A tryptophan stands out on the helical face of this target, a toxin from Novosphingobium. Around it lie small hydrophobic side chains, several arginines and an aspartate, with a phenylalanine on a nearby strand. The binder is a nanobody of 126 residues.

Target sequence: MRVLEFSRAAVADLARIWRYSSANWGAQQADCYARELRYACRQLADGRKIGRMTIAQDGMFKLRSGAHMIYYRMTTKQVTVIRVLHAKQDVDRHL

Starting nanobody: EVQLLESGGGLVQAGDSLRLSCAASGRTSSILAMGWFRQAPGKEREFVAAITRFADITYYADSVKGRFTISRDNAKNTVYLQMNSLKPEDTAIYYCAAAKDVGDSLFLEEKDYDYWGQGTQVTVSS

Co-folded model of the target and the binder:
Amino acid sequence: MRVLEFSRAAVADLARIWRYSSANWGAQQADCYARELRYACRQLADGRKIGRMTIAQDGMFKLRSGAHMIYYRMTTKQVTVIRVLHAKQDVDRHL
Amino acid sequence: EVQLLESGGGLVQAGDSLRLSCAASGRTSSILAMGWFRQAPGKEREFVAAITRFADITYYADSVKGRFTISRDNAKNTVYLQMNSLKPEDTAIYYCAAAKDVGDSLFLEEKDYDYWGQGTQVTVSS
Repeated sequence: MRVLEFSRAAVADLARIWRYSSANWGAQQADCYARELRYACRQLADGRKIGRMTIAQDGMFKLRSGAHMIYYRMTTKQVTVIRVLHAKQDVDRHL
Repeated sequence: EVQLLESGGGLVQAGDSLRLSCAASGRTSSILAMGWFRQAPGKEREFVAAITRFADITYYADSVKGRFTISRDNAKNTVYLQMNSLKPEDTAIYYCAAAKDVGDSLFLEEKDYDYWGQGTQVTVSS
């Protein structure tokens, strides 16, 4: 099994997601959703899921979990979550 | 403001287990992470473990990995440190700390924490 780590940016993303979720649906729901994101990340580290390779950068993969996309890099020893960003809606891109 | 109260410290023998608790009160909705530090006599306070509110991301000092487990109670503003296979070098005052934001050192240093408890003594005898 690979070690699961989070970049500083990914930790900030998760904190932002938690705060947004808590403000809109309460702390209990925010905790639940954050755990689902964490579980998806663990499945990547355990080899139970493999994301799709991104076009933008060698060695970068992405996996959808809920409303978010998990961007990560992978080596033989570790999975590093780089960013956790809202899975896009075309509406957000027009802004 | 946030107040932190540690409990569960005491005198135990090497190889024993002990569970520390840290209860947070006050404006706890602002807390994004909680952690434990310890200070042995004559040494600087050092990081032990931390857990984030978002996704329960955990961090451990190398000296305690595999022996200590940090956890939190979702229904309470309480964090626990389960300390197994205790050694005399684990003897220290254990401090609970809480952070409002993601720290520059990802919760591994004292500078990342905004609130501190008074500490609880853990003594491990041979």

That tryptophan is the target's Trp18; numbering runs sequentially along each chain rather than by an antibody scheme. All structures and binding effects here are computed, not measured in a laboratory. Each trial alters the nanobody and is compared with the working design, the best so far.

## Trial 1: CDR2 and CDR3

What happens with tyrosine in place of Arg53 in CDR2 and of Asp101 and Asp104 in CDR3, plus methionine in place of Leu106? Predicted affinity is lower. The three charged residues lose their salt bridges to the target's Asp31, Arg19 and Arg8, respectively, and Met106 keeps the contact with target Arg8 but not Val11. A new bridge from binder Asp56 to target Arg35 apparently cannot compensate, though no single substitution can be blamed.

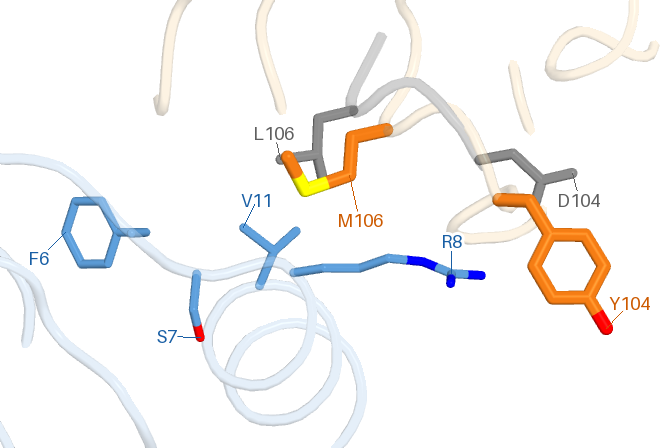
Leu106 to methionine and Asp104 to tyrosine near target Arg8 and Val11, with old side chains gray, new ones orange and target residues blue. Only one of the repeated predictions is pictured each time, with dashes for its possible hydrogen bonds; the text goes by what most predictions agree on, which may be fewer bonds.

## Trial 2: Position 57

Does leucine in place of Ile57 in CDR2 matter? It is predicted to be neutral. Both isomers rest against target Phe6, and leucine also reaches Val11, so this hydrophobic spot seems to accept either shape. Isoleucine stays for now.

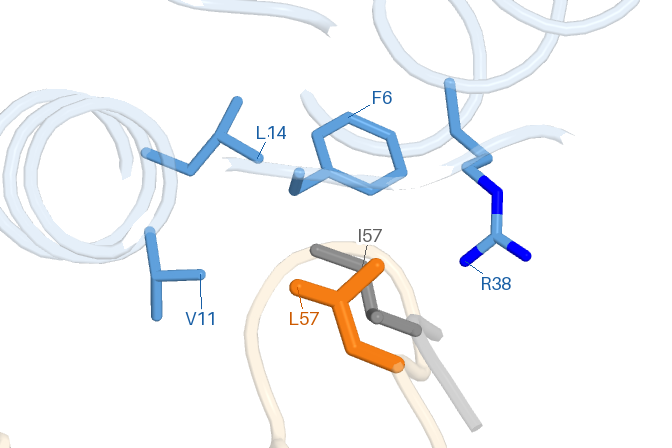
Ile57 to leucine, with target Phe6, Val11, Leu14 and Arg38.

## Trial 3: Position 53

What about histidine in place of Arg53 alone? Predicted affinity decreases. Arginine lies against target Trp18 and pairs with Asp31, whereas the shorter, mostly uncharged histidine only grazes them. The position probably needs both reach and positive charge, which also fits tyrosine's faint contacts here.

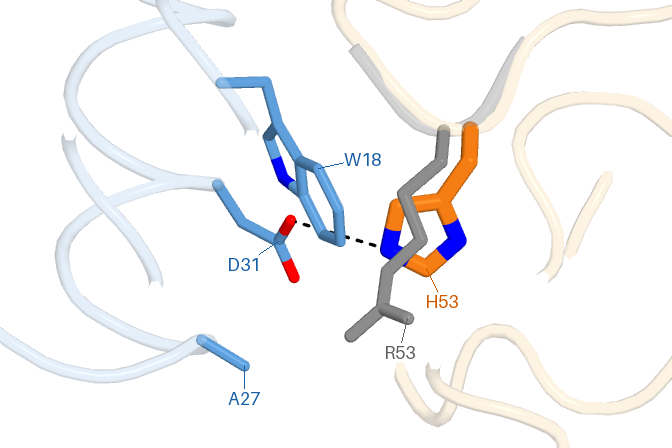
Arg53 to histidine, with target Trp18, Ala27 and Asp31.

## Trial 4: All three loops

Suppose we put aspartate in place of Ser29 in CDR1, isoleucine in place of Phe54, glutamine in place of Ala55 and lysine in place of Asp101? The set is predicted to be strongly deleterious. The variant cannot be placed reliably, so its contacts are unknown. Phe54 had covered target Val11, Leu14, Ala15 and Trp18, and Asp101 had paired with target Arg19. Disturbed packing and charge repulsion are both plausible causes.

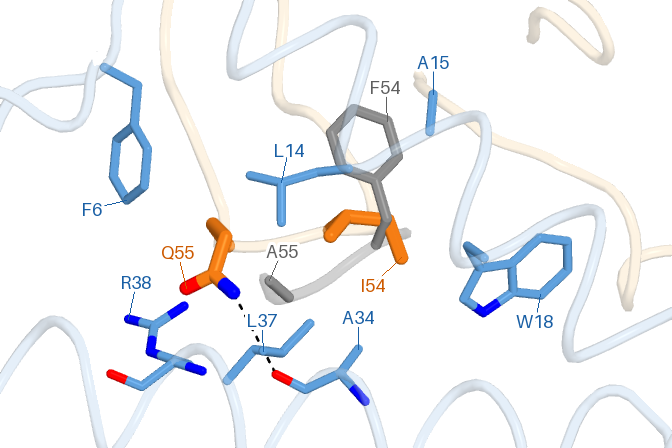
Phe54 to isoleucine and Ala55 to glutamine, with target residues including Leu14, Trp18 and Arg38.

## Trial 5: Position 105

How does glycine fare in place of Ser105 in CDR3? Predicted affinity is essentially unchanged. Serine only brushes target Arg8 and glycine makes no lasting contact, so there seems little to lose. Serine remains.

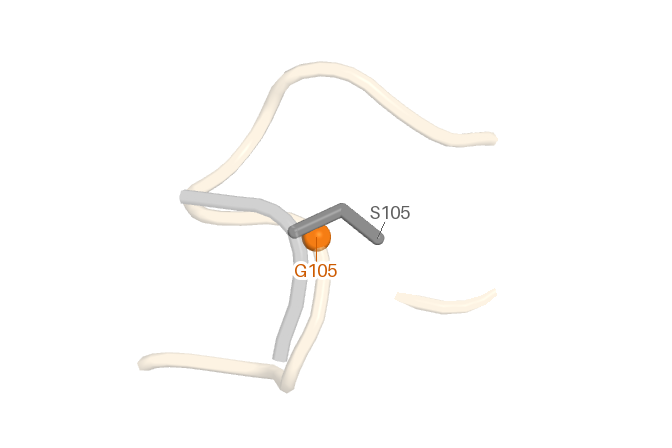
Ser105 to glycine, with the old binder laid onto the new pose and no target residue close enough to draw.

## Trial 6: CDR1 and CDR3

What follows from threonine in place of Ser29 and of Val102, proline in place of Asp101 and alanine in place of Asp104? Predicted affinity is lower. The binder shifts, with Pro101 against target Trp18 and Arg19 and the other new residues making only glancing contacts. The salt bridges to target Arg19 and Arg8 disappear, as does the backbone hydrogen bond from position 104. These losses may contribute, but the shift blurs individual effects.

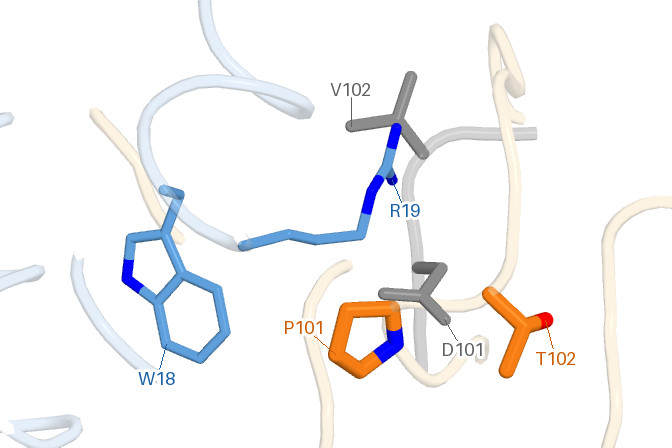
Asp101 to proline and Val102 to threonine near target Trp18 and Arg19, with the old binder laid onto the new pose.

## Trial 7: Position 102

What does isoleucine do in place of Val102 in CDR3? The substitution is predicted to be neutral. Valine skims target Val11 and Ala15, while isoleucine settles against both and Ala12. Binder Arg72 also comes near the like-charged target Arg35, perhaps offsetting any gain. Valine is kept.

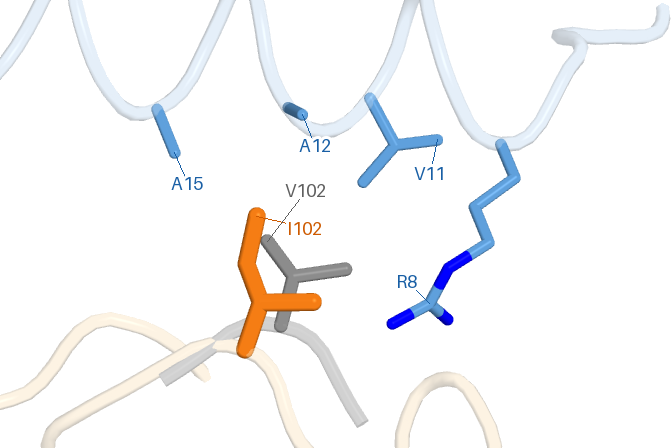
Val102 to isoleucine, with target Arg8, Val11, Ala12 and Ala15.

## Trial 8: Position 102 again

And tryptophan in place of Val102? This is predicted to be deleterious. The ring meets target Ala15 but loses Val11. Since valine and isoleucine both serve, this stretch of helix probably suits a compact aliphatic side chain better than a broad ring.

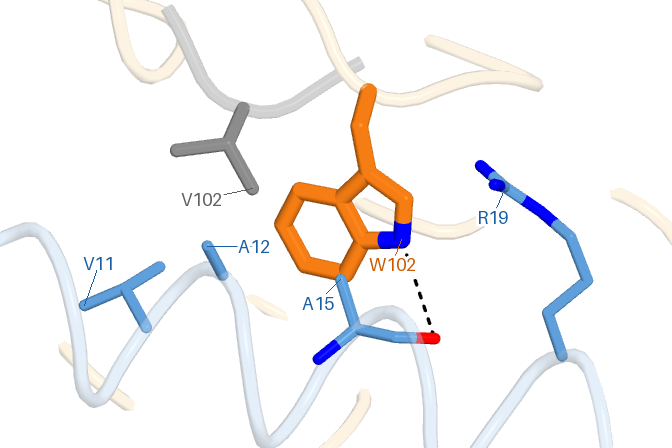
Val102 to tryptophan, with target Val11, Ala12, Ala15 and Arg19.

## Trial 9: Position 108

What comes of glutamine in place of Leu108 in CDR3? Predicted affinity increases, and Gln108 enters the working design. Neither residue holds a contact with the target, so the interface does not explain the gain. A polar side chain may simply suit the loop better.

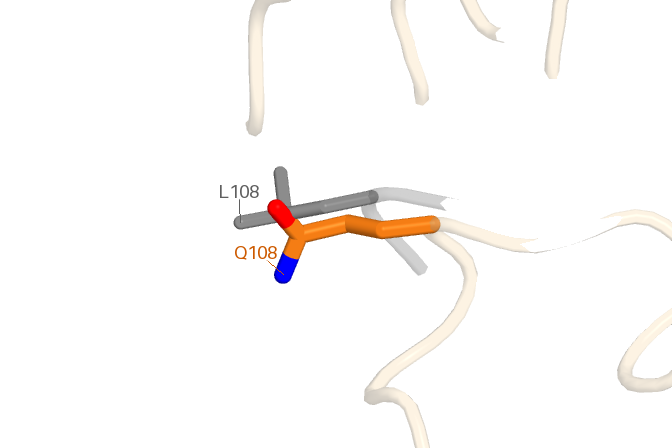
Leu108 to glutamine, with no target residue close enough to draw.

## Trial 10: Position 56

How about glutamate in place of Asp56 in CDR2? It is predicted to be beneficial and is carried forward. Aspartate lightly touches target Arg38, and glutamate grazes Arg35 as well. No firm salt bridge forms at this stage, but the extra methylene plausibly brings the negative charge nearer these arginines.

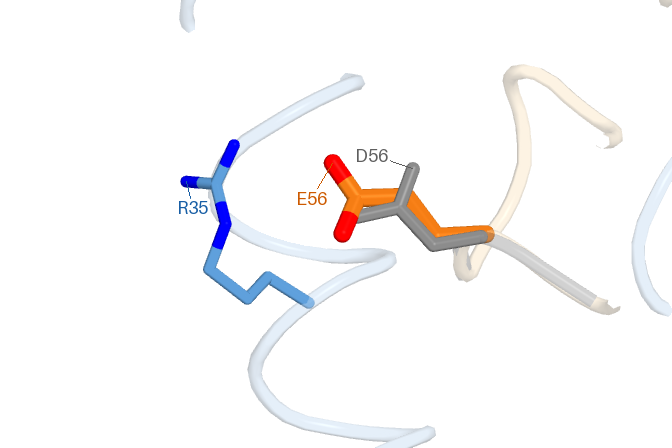
Asp56 to glutamate, with target Arg35.

## Trial 11: Position 106

What is the effect of tryptophan in place of Leu106 in CDR3? Predicted affinity decreases. Tryptophan keeps leucine's contacts with target Arg8 and Val11 and adds Ala12. Elsewhere, however, binder Leu32 leaves target Arg19, and the backbone hydrogen bonds from Lys100 to target Arg19 and from Asp104 to target Arg8 break. The bulky ring seems to displace its neighbors.

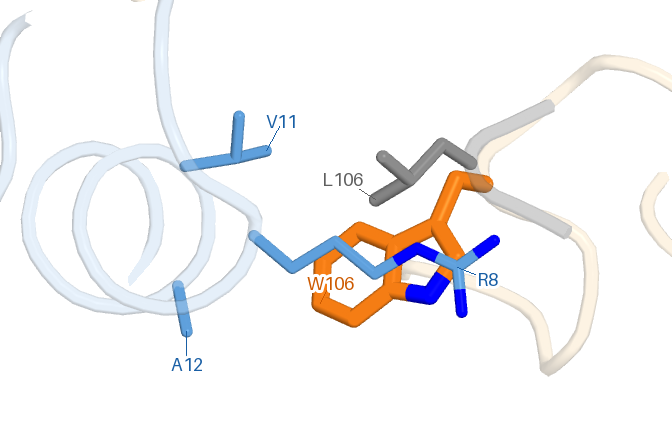
Leu106 to tryptophan, with target Arg8, Val11 and Ala12.

## Trial 12: Positions 29, 54, 57 and 101

What if we combine threonine in place of Ser29, proline in place of Phe54, leucine in place of Ile57 and glutamate in place of Asp101? Predicted affinity is much higher, and all four join the working design. Pro54 gives up target Val11 but retains Leu14, Ala15 and Trp18, while Leu57 spans target Phe6 and Arg38. Glu101 preserves the bridge to target Arg19, and Thr29, like serine, just brushes Trp18.

Neighbors adjust too. Binder Leu32 trades target Trp18 for Ala15, binder Ala55 meets target Ala34, and Val102 replaces Asp104 in making a backbone hydrogen bond to target Arg8. A smaller, rigid proline may let the loops seat closer, but the credit belongs to the set, of which only Leu57 has been tried alone, with a neutral prediction.

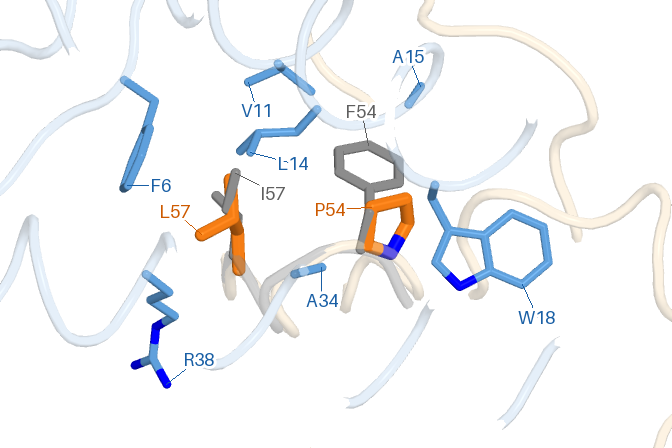
Phe54 to proline and Ile57 to leucine, with target residues including Phe6, Leu14, Ala15, Trp18 and Arg38.

## Trial 13: Position 100

Does arginine in place of Lys100 in CDR3 make a difference? Predicted affinity stays about level, and lysine is retained. Either residue hydrogen-bonds to target Arg19 through the backbone, which probably explains the indifference to this swap.

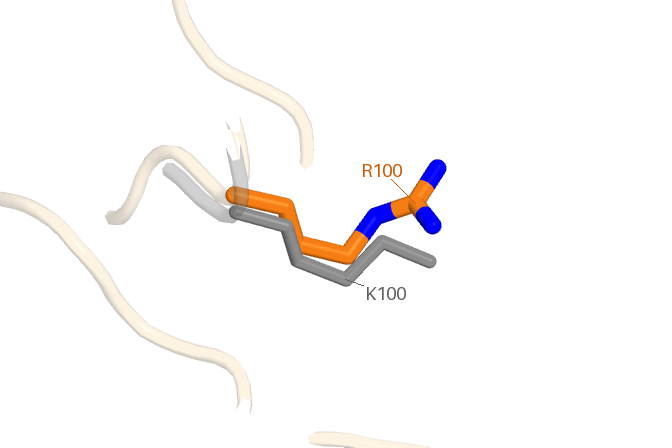
Lys100 to arginine, with no target residue close enough to draw.

## Trial 14: Positions 53, 56, 102 and 106

What results from tyrosine in place of Arg53, proline in place of Glu56, isoleucine in place of Val102 and glycine in place of Leu106? Predicted affinity falls sharply. No dependable binding arrangement emerges. The substitutions remove the charges that pair with target Asp31 and Arg35, the latter now bridged by Glu56 in the working design, along with the leucine covering target Arg8 and Val11. Isoleucine, tolerated earlier, is the least likely cause.

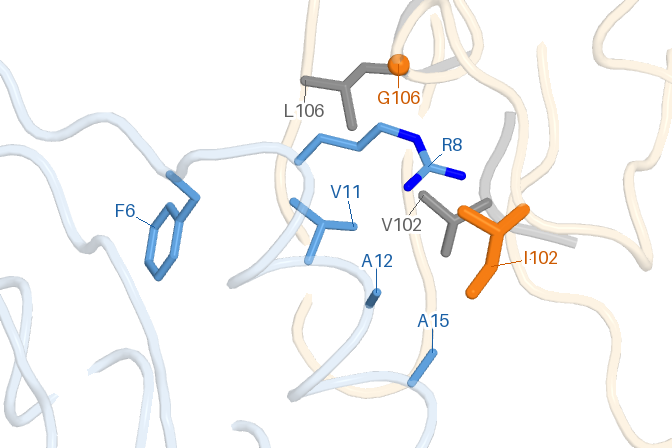
Val102 to isoleucine and Leu106 to glycine near target Arg8 and Val11, with the variant laid onto the earlier design's pose.

## Trial 15: Positions 32, 57, 106 and 107

What about isoleucine in place of Leu32 in CDR1, with tyrosine in place of Leu57, Leu106 and Phe107? The combination is predicted to be highly deleterious. Its position on the target is too uncertain to read contacts from. The three leucines had lain against target Ala15 and Arg19, Phe6 and Arg38, and Arg8 and Val11, respectively, while Phe107 only skimmed Val11. Crowding by the tyrosines is one possible explanation.

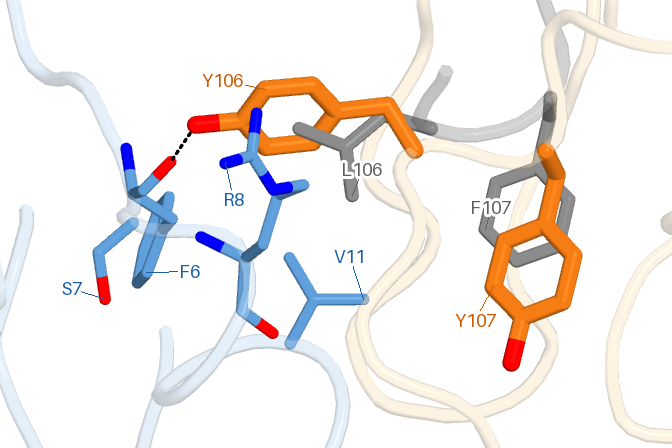
Leu106 and Phe107 to tyrosine, with target Phe6, Ser7, Arg8 and Val11.

## Trial 16: Position 101

What happens with glutamine in place of Glu101? The change is predicted to be neutral, and glutamate stays. The salt bridge to target Arg19 fades to a light touch, suggesting that this pairing adds little, perhaps because water competes for both charges.

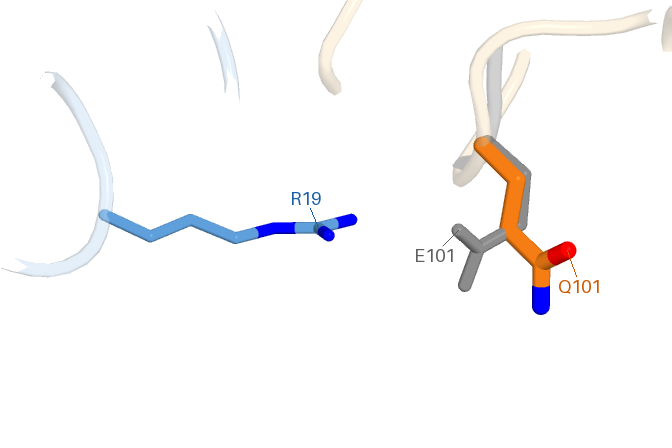
Glu101 to glutamine, with target Arg19.

## Trial 17: Position 32

How does aspartate fare in place of Leu32? Predicted affinity is far lower. Aspartate gains a salt bridge to target Arg19 but abandons Ala15. Backbone hydrogen bonds from binder Val102 and Gly103 to target Arg8 vanish, as does the hydrogen bond from framework Asn74 to target Asp31. Asp104 regains its backbone bond to target Arg8 and Val102 meets Ala15, apparently too little to compensate. The position probably needs hydrophobic packing more than charge.

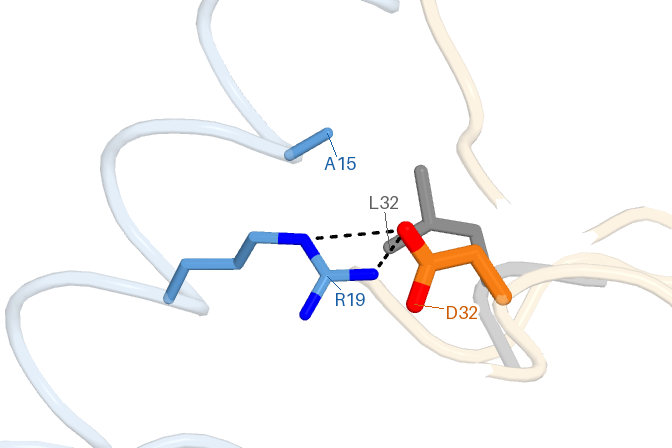
Leu32 to aspartate, with target Ala15 and Arg19.

## What this target wants

The best design comes from trial 12 and carries Thr29, Pro54, Glu56, Leu57, Glu101 and Gln108. Its modelled interface is confident, and its predicted affinity is far higher than that of the starting nanobody.

Final nanobody: EVQLLESGGGLVQAGDSLRLSCAASGRTTSILAMGWFRQAPGKEREFVAAITRPAELTYYADSVKGRFTISRDNAKNTVYLQMNSLKPEDTAIYYCAAAKEVGDSLFQEEKDYDYWGQGTQVTVSS

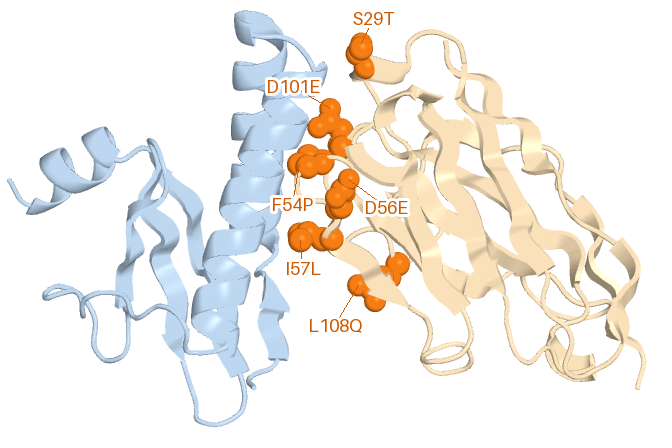
The final complex, with the target pale blue, the binder pale orange and side chains that differ from the start as orange spheres.

The predictions favor modestly sized nonpolar side chains along the target's hydrophobic face: Leu32 by Ala15, Pro54 (with its accompanying substitutions) by Leu14 and Trp18, leucine or isoleucine at 57 by Phe6, and Val102 and Leu106 by Val11. They also favor Arg53 reaching across target Trp18 to Asp31, glutamate at 56 facing target Arg35, and glutamine at 108, away from the interface. CDR3 holds target Arg8 and Arg19 through backbone hydrogen bonds, and Asp104's bridge to Arg8 looks worth keeping, although it is never tested alone.

Conservative changes at 100, 101 and 105 appear tolerated. The predictions argue against tryptophan at 102 or 106, replacing Arg53 with a ring, and trading Leu32 for an acid, even when that creates a salt bridge.